Mutating a minibinder against an L-shaped tail fiber protein

The target is the L-shaped tail fiber protein of an unclassified Yonginvirus, possibly just one domain of it.

Target sequence: MSILQHSKGATFNYVFDIPDTIGNGFFRKWKATAQIRKANNNLPSGMIAQLQCYWTNESTTKQLVLSHDLTDNWPVGLAEFDVLFESVDGQSMRSSIMPVQIVRGVTQR

Starting binder: SLNLSPRNEYDVELERPLTSSEGRPTLFLLIKHRKGRTVVELYLRDGDREEKLKVIEIIEGKNTLADAIREAREYARKNYPEEAKNM

Computed backbone of the complex, before any changes:
Amino acid sequence: MSILQHSKGATFNYVFDIPDTIGNGFFRKWKATAQIRKANNNLPSGMIAQLQCYWTNESTTKQLVLSHDLTDNWPVGLAEFDVLFESVDGQSMRSSIMPVQIVRGVTQR
Amino acid sequence: SLNLSPRNEYDVELERPLTSSEGRPTLFLLIKHRKGRTVVELYLRDGDREEKLKVIEIIEGKNTLADAIREAREYARKNYPEEAKNM
Repeated sequence: MSILQHSKGATFNYVFDIPDTIGNGFFRKWKATAQIRKANNNLPSGMIAQLQCYWTNESTTKQLVLSHDLTDNWPVGLAEFDVLFESVDGQSMRSSIMPVQIVRGVTQR
Repeated sequence: SLNLSPRNEYDVELERPLTSSEGRPTLFLLIKHRKGRTVVELYLRDGDREEKLKVIEIIEGKNTLADAIREAREYARKNYPEEAKNM
């Protein structure tokens, strides 16, 4: 099984690409939120981080960046994240779950 | 950017509920994109079970996401009227 890996301590950065067929600017006026959690854990203790979400271009809404700067304290193991999009009129869309293997880095200071 | 390999590198999938999940079963759409193809799939969810009811492809120049969603909603109203009451 091939899975996204993240070395704890590095900046976490993931770009979520919106397909052109969804349409330019489709997510204007939508709020995007994302969390990374221990796999299969919806309890408060399973929360690893609230990810920062921003568009590289607010007008086109084609690339959503998910990021978190400080990952030194992230637990080694299987984690997962997704994106929830919510419109002002109460509609929602949710991405599929993205599994992430959090690992220790090899190079030390 | 980091990508899941192999299958996750190629797929974008968005779920859009059409009805409330509180009253199960739930009608919802999956908008899936892979290798230049985009489809809207209509599902009926009953607990952990999901049944695919309809697939509508989005073809550039022929229809849009809005067209496909509209078609899926009409299909649900016609063929699953009780489930579609709260759309």

Every structure and binding outcome here is a prediction from a modeled interface, and nothing has been measured.

Following L to H at binder position 14, the predicted complex is less stable than with the starting design, our reference. In the reference, L14 sits on the binder's first strand against target F16, F27, F85, M93 and S95. Polar histidine probably suits this greasy patch poorly, though the mutant cannot be placed reliably enough to read its contacts.

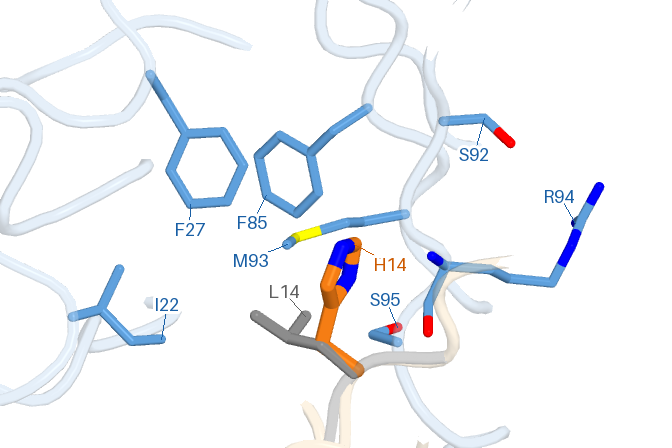
L to H at position 14 near target F27, F85 and M93, overlaid on the reference pose, with the old side chain gray, the new one orange and the target blue. The close-ups each come from a single predicted structure, whose polar contacts are dashed; the discussion ignores those that don't recur across predictions.

L to A at position 14 with R to E at position 16, when placed in the reference, shifts predicted binding unfavorably. Alanine gives up most of the leucine's hydrophobic bulk, and glutamate puts a shorter, acidic side chain where binder R16 lies against target M93. Either could hurt, and the mutant's docking is too uncertain to say more.

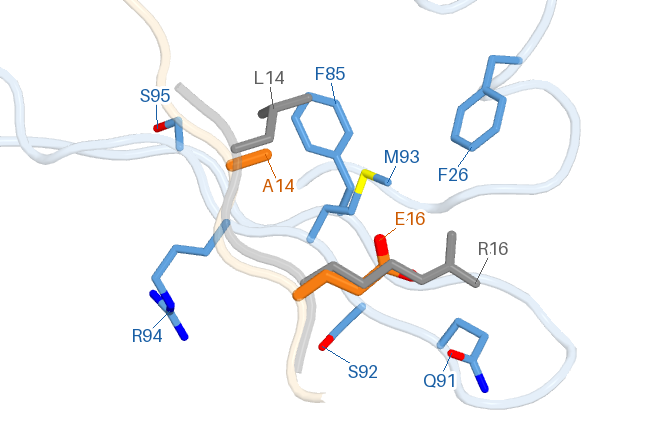
L to A at position 14 and R to E at position 16, overlaid on the reference pose near target F85, Q91 and M93.

Honestly, the mutant with I to K at position 58 looks like a step backward in the model. Binder I58, on the fourth strand, only grazes target T21, and the lysine version finds no dependable binding position. So light a contact hardly explains the result, but a branched hydrophobic residue may help support the binder's sheet.

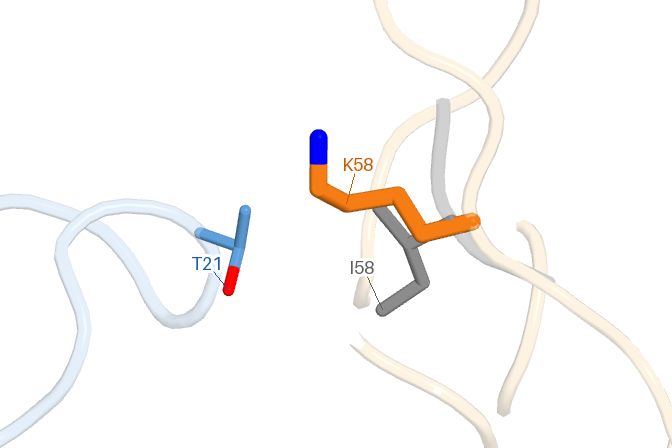
I to K at position 58, overlaid on the reference pose beside target T21.

Following N to Y at position 3 and R to M at position 16, the predicted complex is far more stable, and this becomes the reference. Binder position 3 has no consistent target contact with either residue at this stage. Binder M16 keeps the contact with target M93 and adds Q91, plausibly because a long, uncharged chain lies well there.

The binder also settles differently. Its V12 and T38 gain target I22, its L14 leaves target F27, and its E60 comes near the like-charged target D20. With both mutations arriving together, neither can claim the gain alone.

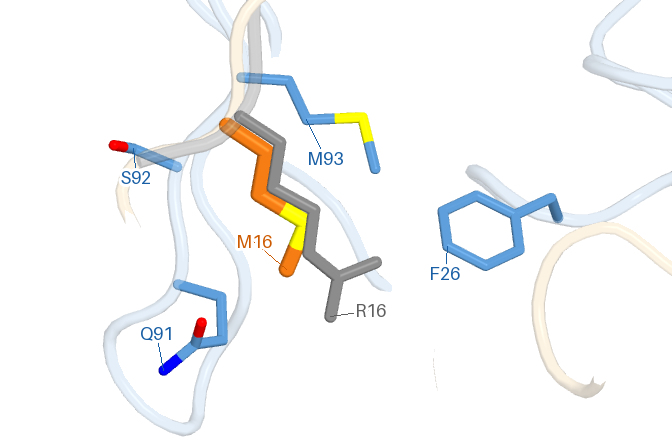
R to M at position 16, with target F26, Q91, S92 and M93.

R to K at position 24, when placed in the reference, leaves predicted binding about where it was. Neither version of this binder loop residue holds a contact with the target, and the positive charge is preserved. The reference keeps arginine.

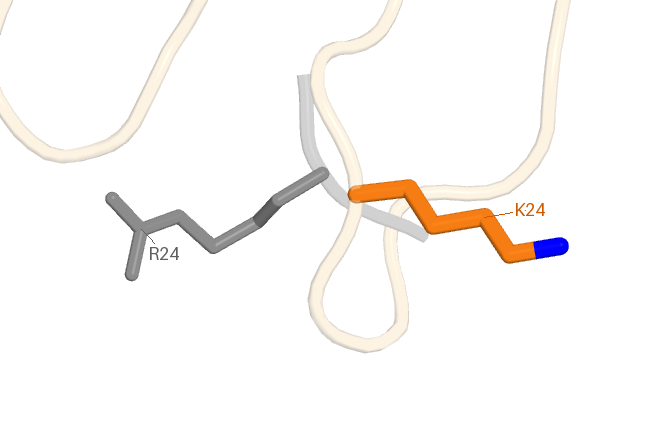
R to K at position 24, with no target residue close enough to draw.

The mutant with E to S at position 9 looks like a wash in the predictions. Binder E9, in the N-terminal loop, just brushes target S2, and serine loses that touch. It apparently contributes little, and the mutation is not kept.

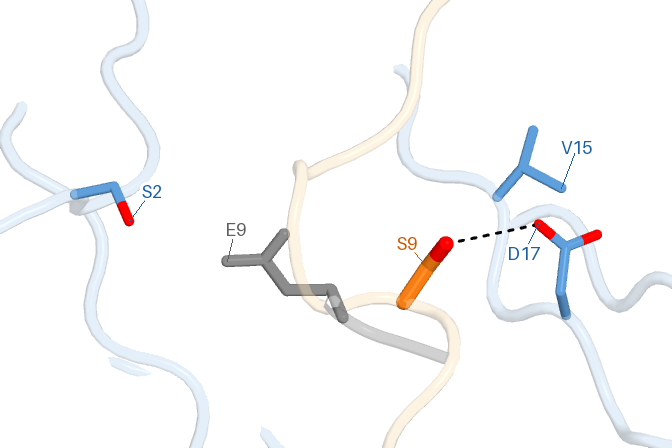
E to S at position 9, with target S2, V15 and D17.

Following M to V at position 16, the modeled complex is far less stable. Binder V16 still meets target M93 but no longer reaches Q91. Binder V12 and T38 lose target I22 and binder I69 loses target F26, although binder L14 picks up target F85. This single mutation suggests that being hydrophobic is not enough here, and that methionine's reach and flexibility help seat the binder.

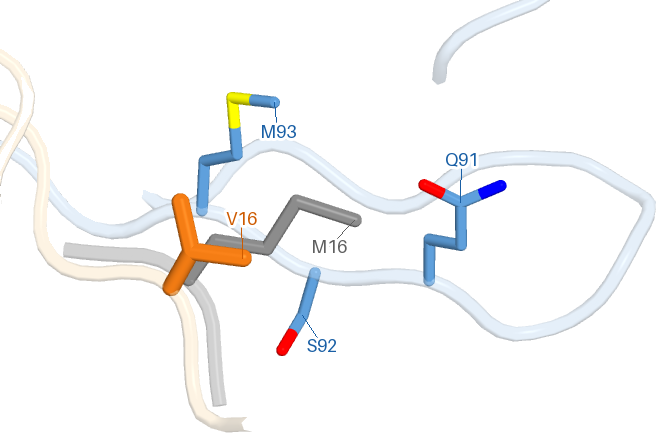
M to V at position 16, with target Q91, S92 and M93.

L to N at position 2 with S to G at position 5 shifts predicted binding favorably, giving a new reference. Binder position 2 has no persistent target contact before or after. Binder G5 lightly touches target N13 and V15, where serine had no stable contact, and binder L14 firms up against target F85. Glycine may let the loop fit closer to that target strand, but the two mutations cannot be separated.

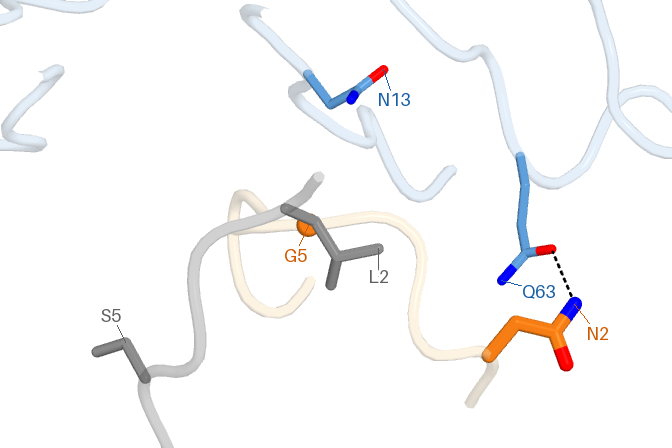
S to G at position 5 and L to N at position 2, with the old binder overlaid on the new pose near target N13 and Q63.

Honestly, the mutant with L to W at position 14 and I to F at position 69 looks like a big step backward in the model. Binder W14 keeps target F85, M93 and S95, adds I18, F27 and R94, and loses F16. On the binder's helix, F69 leans on target M93, where isoleucine only skimmed F26 and M93.

Meanwhile the binder moves, its I31 and T38 lose target I22, and its E60 leaves target D20. The extra bulk may pry the neighboring contacts apart, though either aromatic could be responsible.

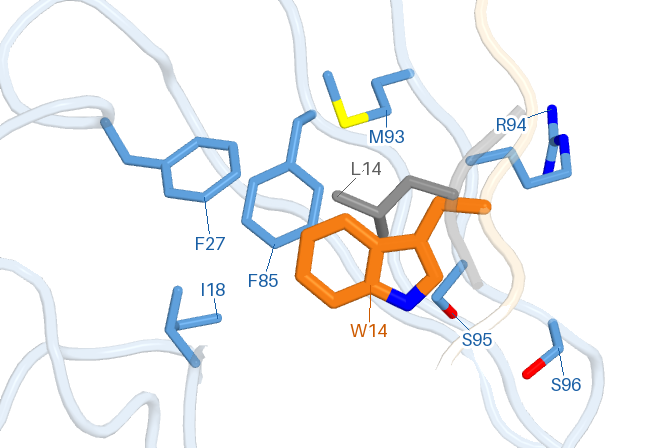
L to W at position 14, with target I18, F27, F85, M93, R94 and S95.

Following I to T at position 58 and E to N at position 60, the predicted complex is far less stable. Binder I58 rests on target T21 in the current reference, and threonine loses that contact. Binder T38 stops nestling against target T21 and I22, and binder I31 also loses I22. Removing the like-charge pairing of binder E60 with target D20 sounds helpful, as does a new hydrogen bond from binder H33 to target T21, but any benefit is outweighed.

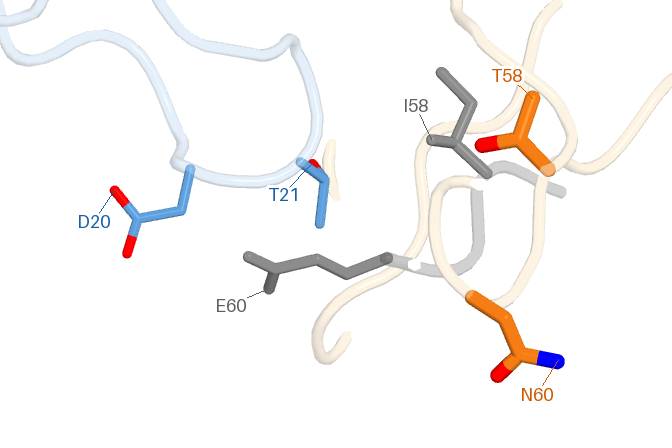
I to T at position 58 and E to N at position 60, with target D20 and T21.

R to Q at position 7 with M to K at position 16 shifts predicted binding very unfavorably. Binder R7 lies on target V15 and forms a salt bridge with D17, whereas glutamine only grazes D17. Binder K16 hydrogen bonds to target Q91 and still meets M93. As the binder repositions, its L14 regains target F27, but its P6 loses target Y14 and its T38 loses target I22. A charge beside target M93 may be unwelcome, though position 7 could share the blame.

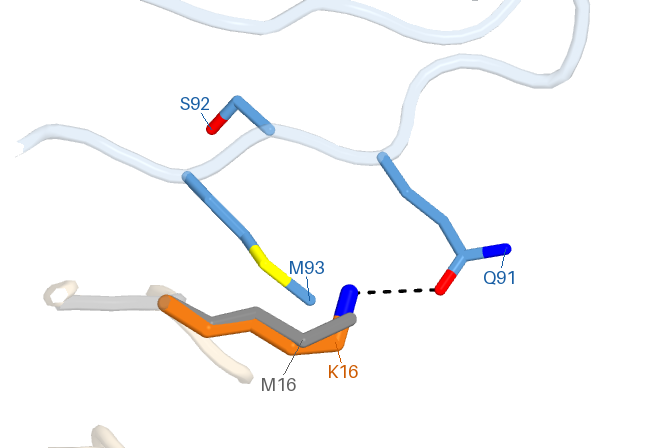
M to K at position 16, with target Q91, S92 and M93.

The mutant with Y to M at position 10 comes out as a wash in the model and is not kept. Binder Y10 covers target D17 and P19, while methionine covers F16 and D17, so one large side chain seems able to replace another. Binder P6 loses target Y14, and the salt bridge from binder R7 to target D17 goes too, suggesting that neither is essential.

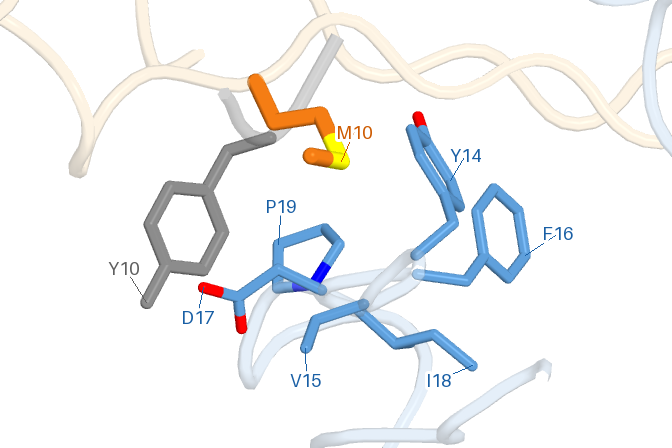
Y to M at position 10, with target F16, D17, I18 and P19.

Following I to A at position 58, the predicted complex is far less stable. Alanine cannot reach target T21, and again binder T38 loses its close fit with target T21 and I22 while binder I31 loses I22. This time the cost belongs to position 58 alone. Together with the lysine and threonine mutants, it suggests that isoleucine's hydrophobic bulk supports a whole cluster against this target loop.

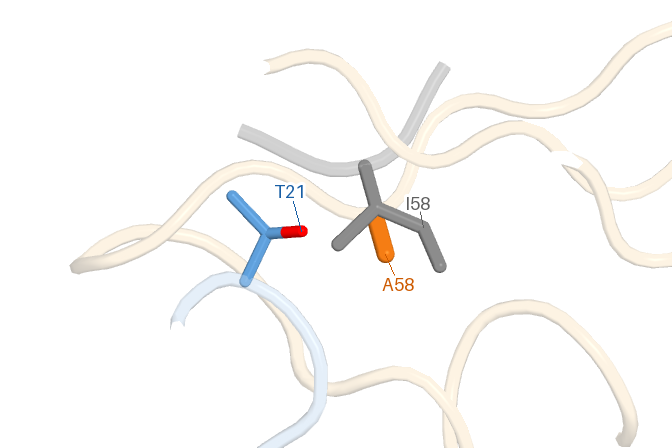
I to A at position 58, beside target T21.

E to R at position 13, when placed in the reference, leaves predicted binding essentially unchanged, so glutamate stays. Binder residue 13 hydrogen bonds to target S96 backbone to backbone, which probably explains why it tolerates a charge reversal. The salt bridge from binder R7 to target D17 again disappears without a clear penalty.

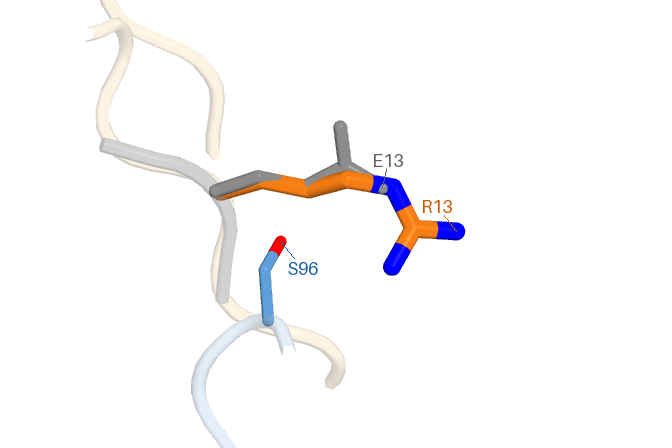
E to R at position 13, beside target S96.

Honestly, the mutant with L to I at position 30 looks like an improvement in the model, and it becomes the reference. Neither residue, on the binder's second strand, maintains contact with the target, although binder Y10 gains target I18. Isoleucine favors strands and might steady the sheet next to binder I31, but the contacts do not really explain the gain.

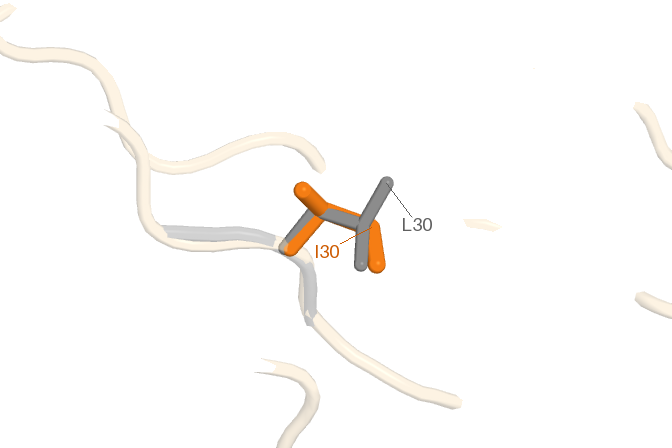
L to I at position 30, with no target residue close enough to draw.

Following Y to Q at position 10 and P to F at position 17, the modeled complex is less stable. Binder Q10 stays on target D17 and hydrogen bonds to the backbone of V15 and D17, but gives up I18 and P19. Binder residue 17 only brushes target S92 either way. Binder P6 loses target L4 and its backbone bond to V15, and binder R7 loses its salt bridge. The polar glutamine may unsettle the loop, but removing the proline could also matter.

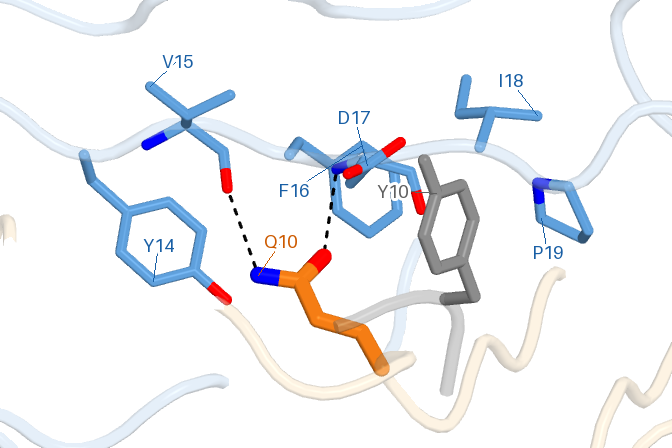
Y to Q at position 10, with target V15, D17, I18 and P19.

P to F at position 6 shifts predicted binding unfavorably. Like proline, binder F6 sits against target L4 and Y14 and makes a backbone hydrogen bond with V15, and it even adds one with N13. The contacts do not account for the drop, so perhaps proline's rigidity helps hold the loop in shape.

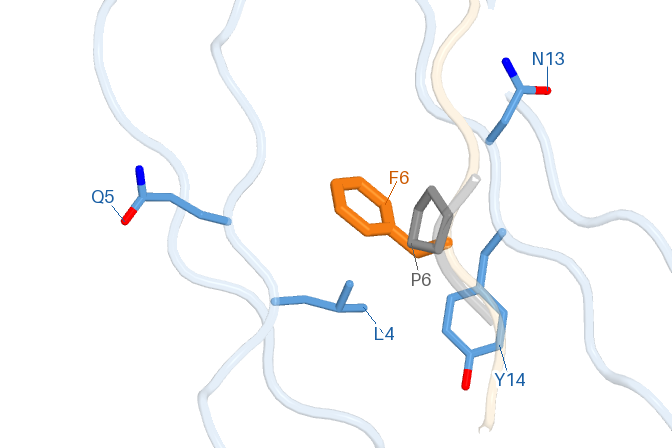
P to F at position 6, with target L4, N13 and Y14.

The mutant with N to G at position 8 and E to M at position 13 looks like a step backward in the predictions. Binder N8 hydrogen bonds with target Y14, V15 and D17 and lies against F16 and D17, and glycine retains none of this. Binder P6 loses target L4 and V15, and binder R7 loses V15, though binder I69 gains target F26. Binder M13 keeps the backbone bond to target S96. Since position 13 tolerates arginine, losing the asparagine is the likelier cause, although it is not tested alone.

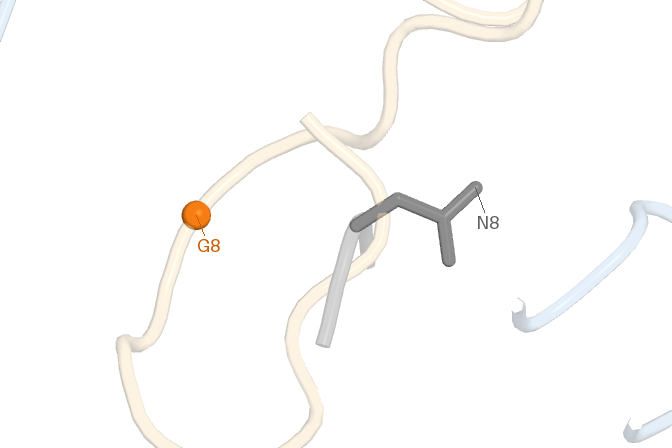
N to G at position 8, with the old binder overlaid on the new pose and no target residue close enough to draw.

The best design overall carries L to N at position 2, N to Y at position 3, S to G at position 5, R to M at position 16 and L to I at position 30. It is predicted to bind far better than the start, with a confidently modeled interface. In that model, binder N2 now hydrogen bonds to target Q63, and binder Y3 rests against target T56 and V65.

Final binder: SNYLGPRNEYDVELEMPLTSSEGRPTLFLIIKHRKGRTVVELYLRDGDREEKLKVIEIIEGKNTLADAIREAREYARKNYPEEAKNM

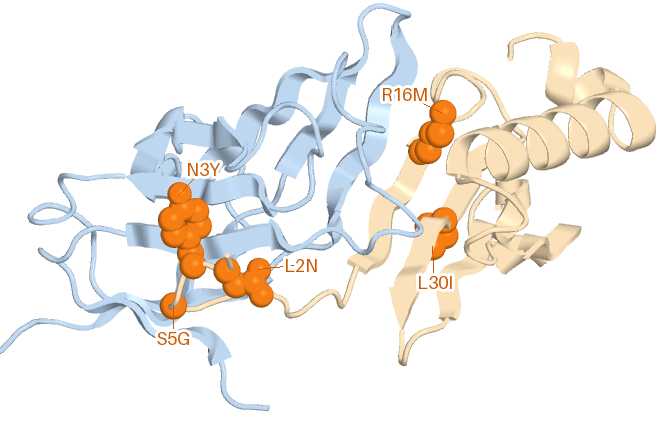
The whole final complex, with the target pale blue, the binder pale orange and the side chains that differ from the start as orange spheres.

For this target, the predictions favor a binder strand that pairs through the backbone of positions 13 and 15 with target S96 and R94. That strand does best with a medium hydrophobic residue, leucine, at position 14 against target F16, F85 and M93, and a long, uncharged methionine at position 16 across target Q91 and M93. They also favor keeping target T21 and I22 covered by binder V12, I31, T38, I58 and L65, with isoleucine at 58 especially important and isoleucine at 30 helping indirectly.

Along target Y14 to P19, they favor a binder loop with proline at 6, a large side chain such as tyrosine or methionine at 10, and probably hydrogen-bonding asparagine at 8. Binder positions 9, 13 and 24 tolerate the swaps tried. They argue against shrinking or charging position 58, shortening position 16, and putting histidine at 14, and less directly against a charge at 16 or a much smaller or larger residue at 14. Extra hydrogen bonds are no guarantee of better predicted binding, and every mutant that loses contact with target I22 fares much worse.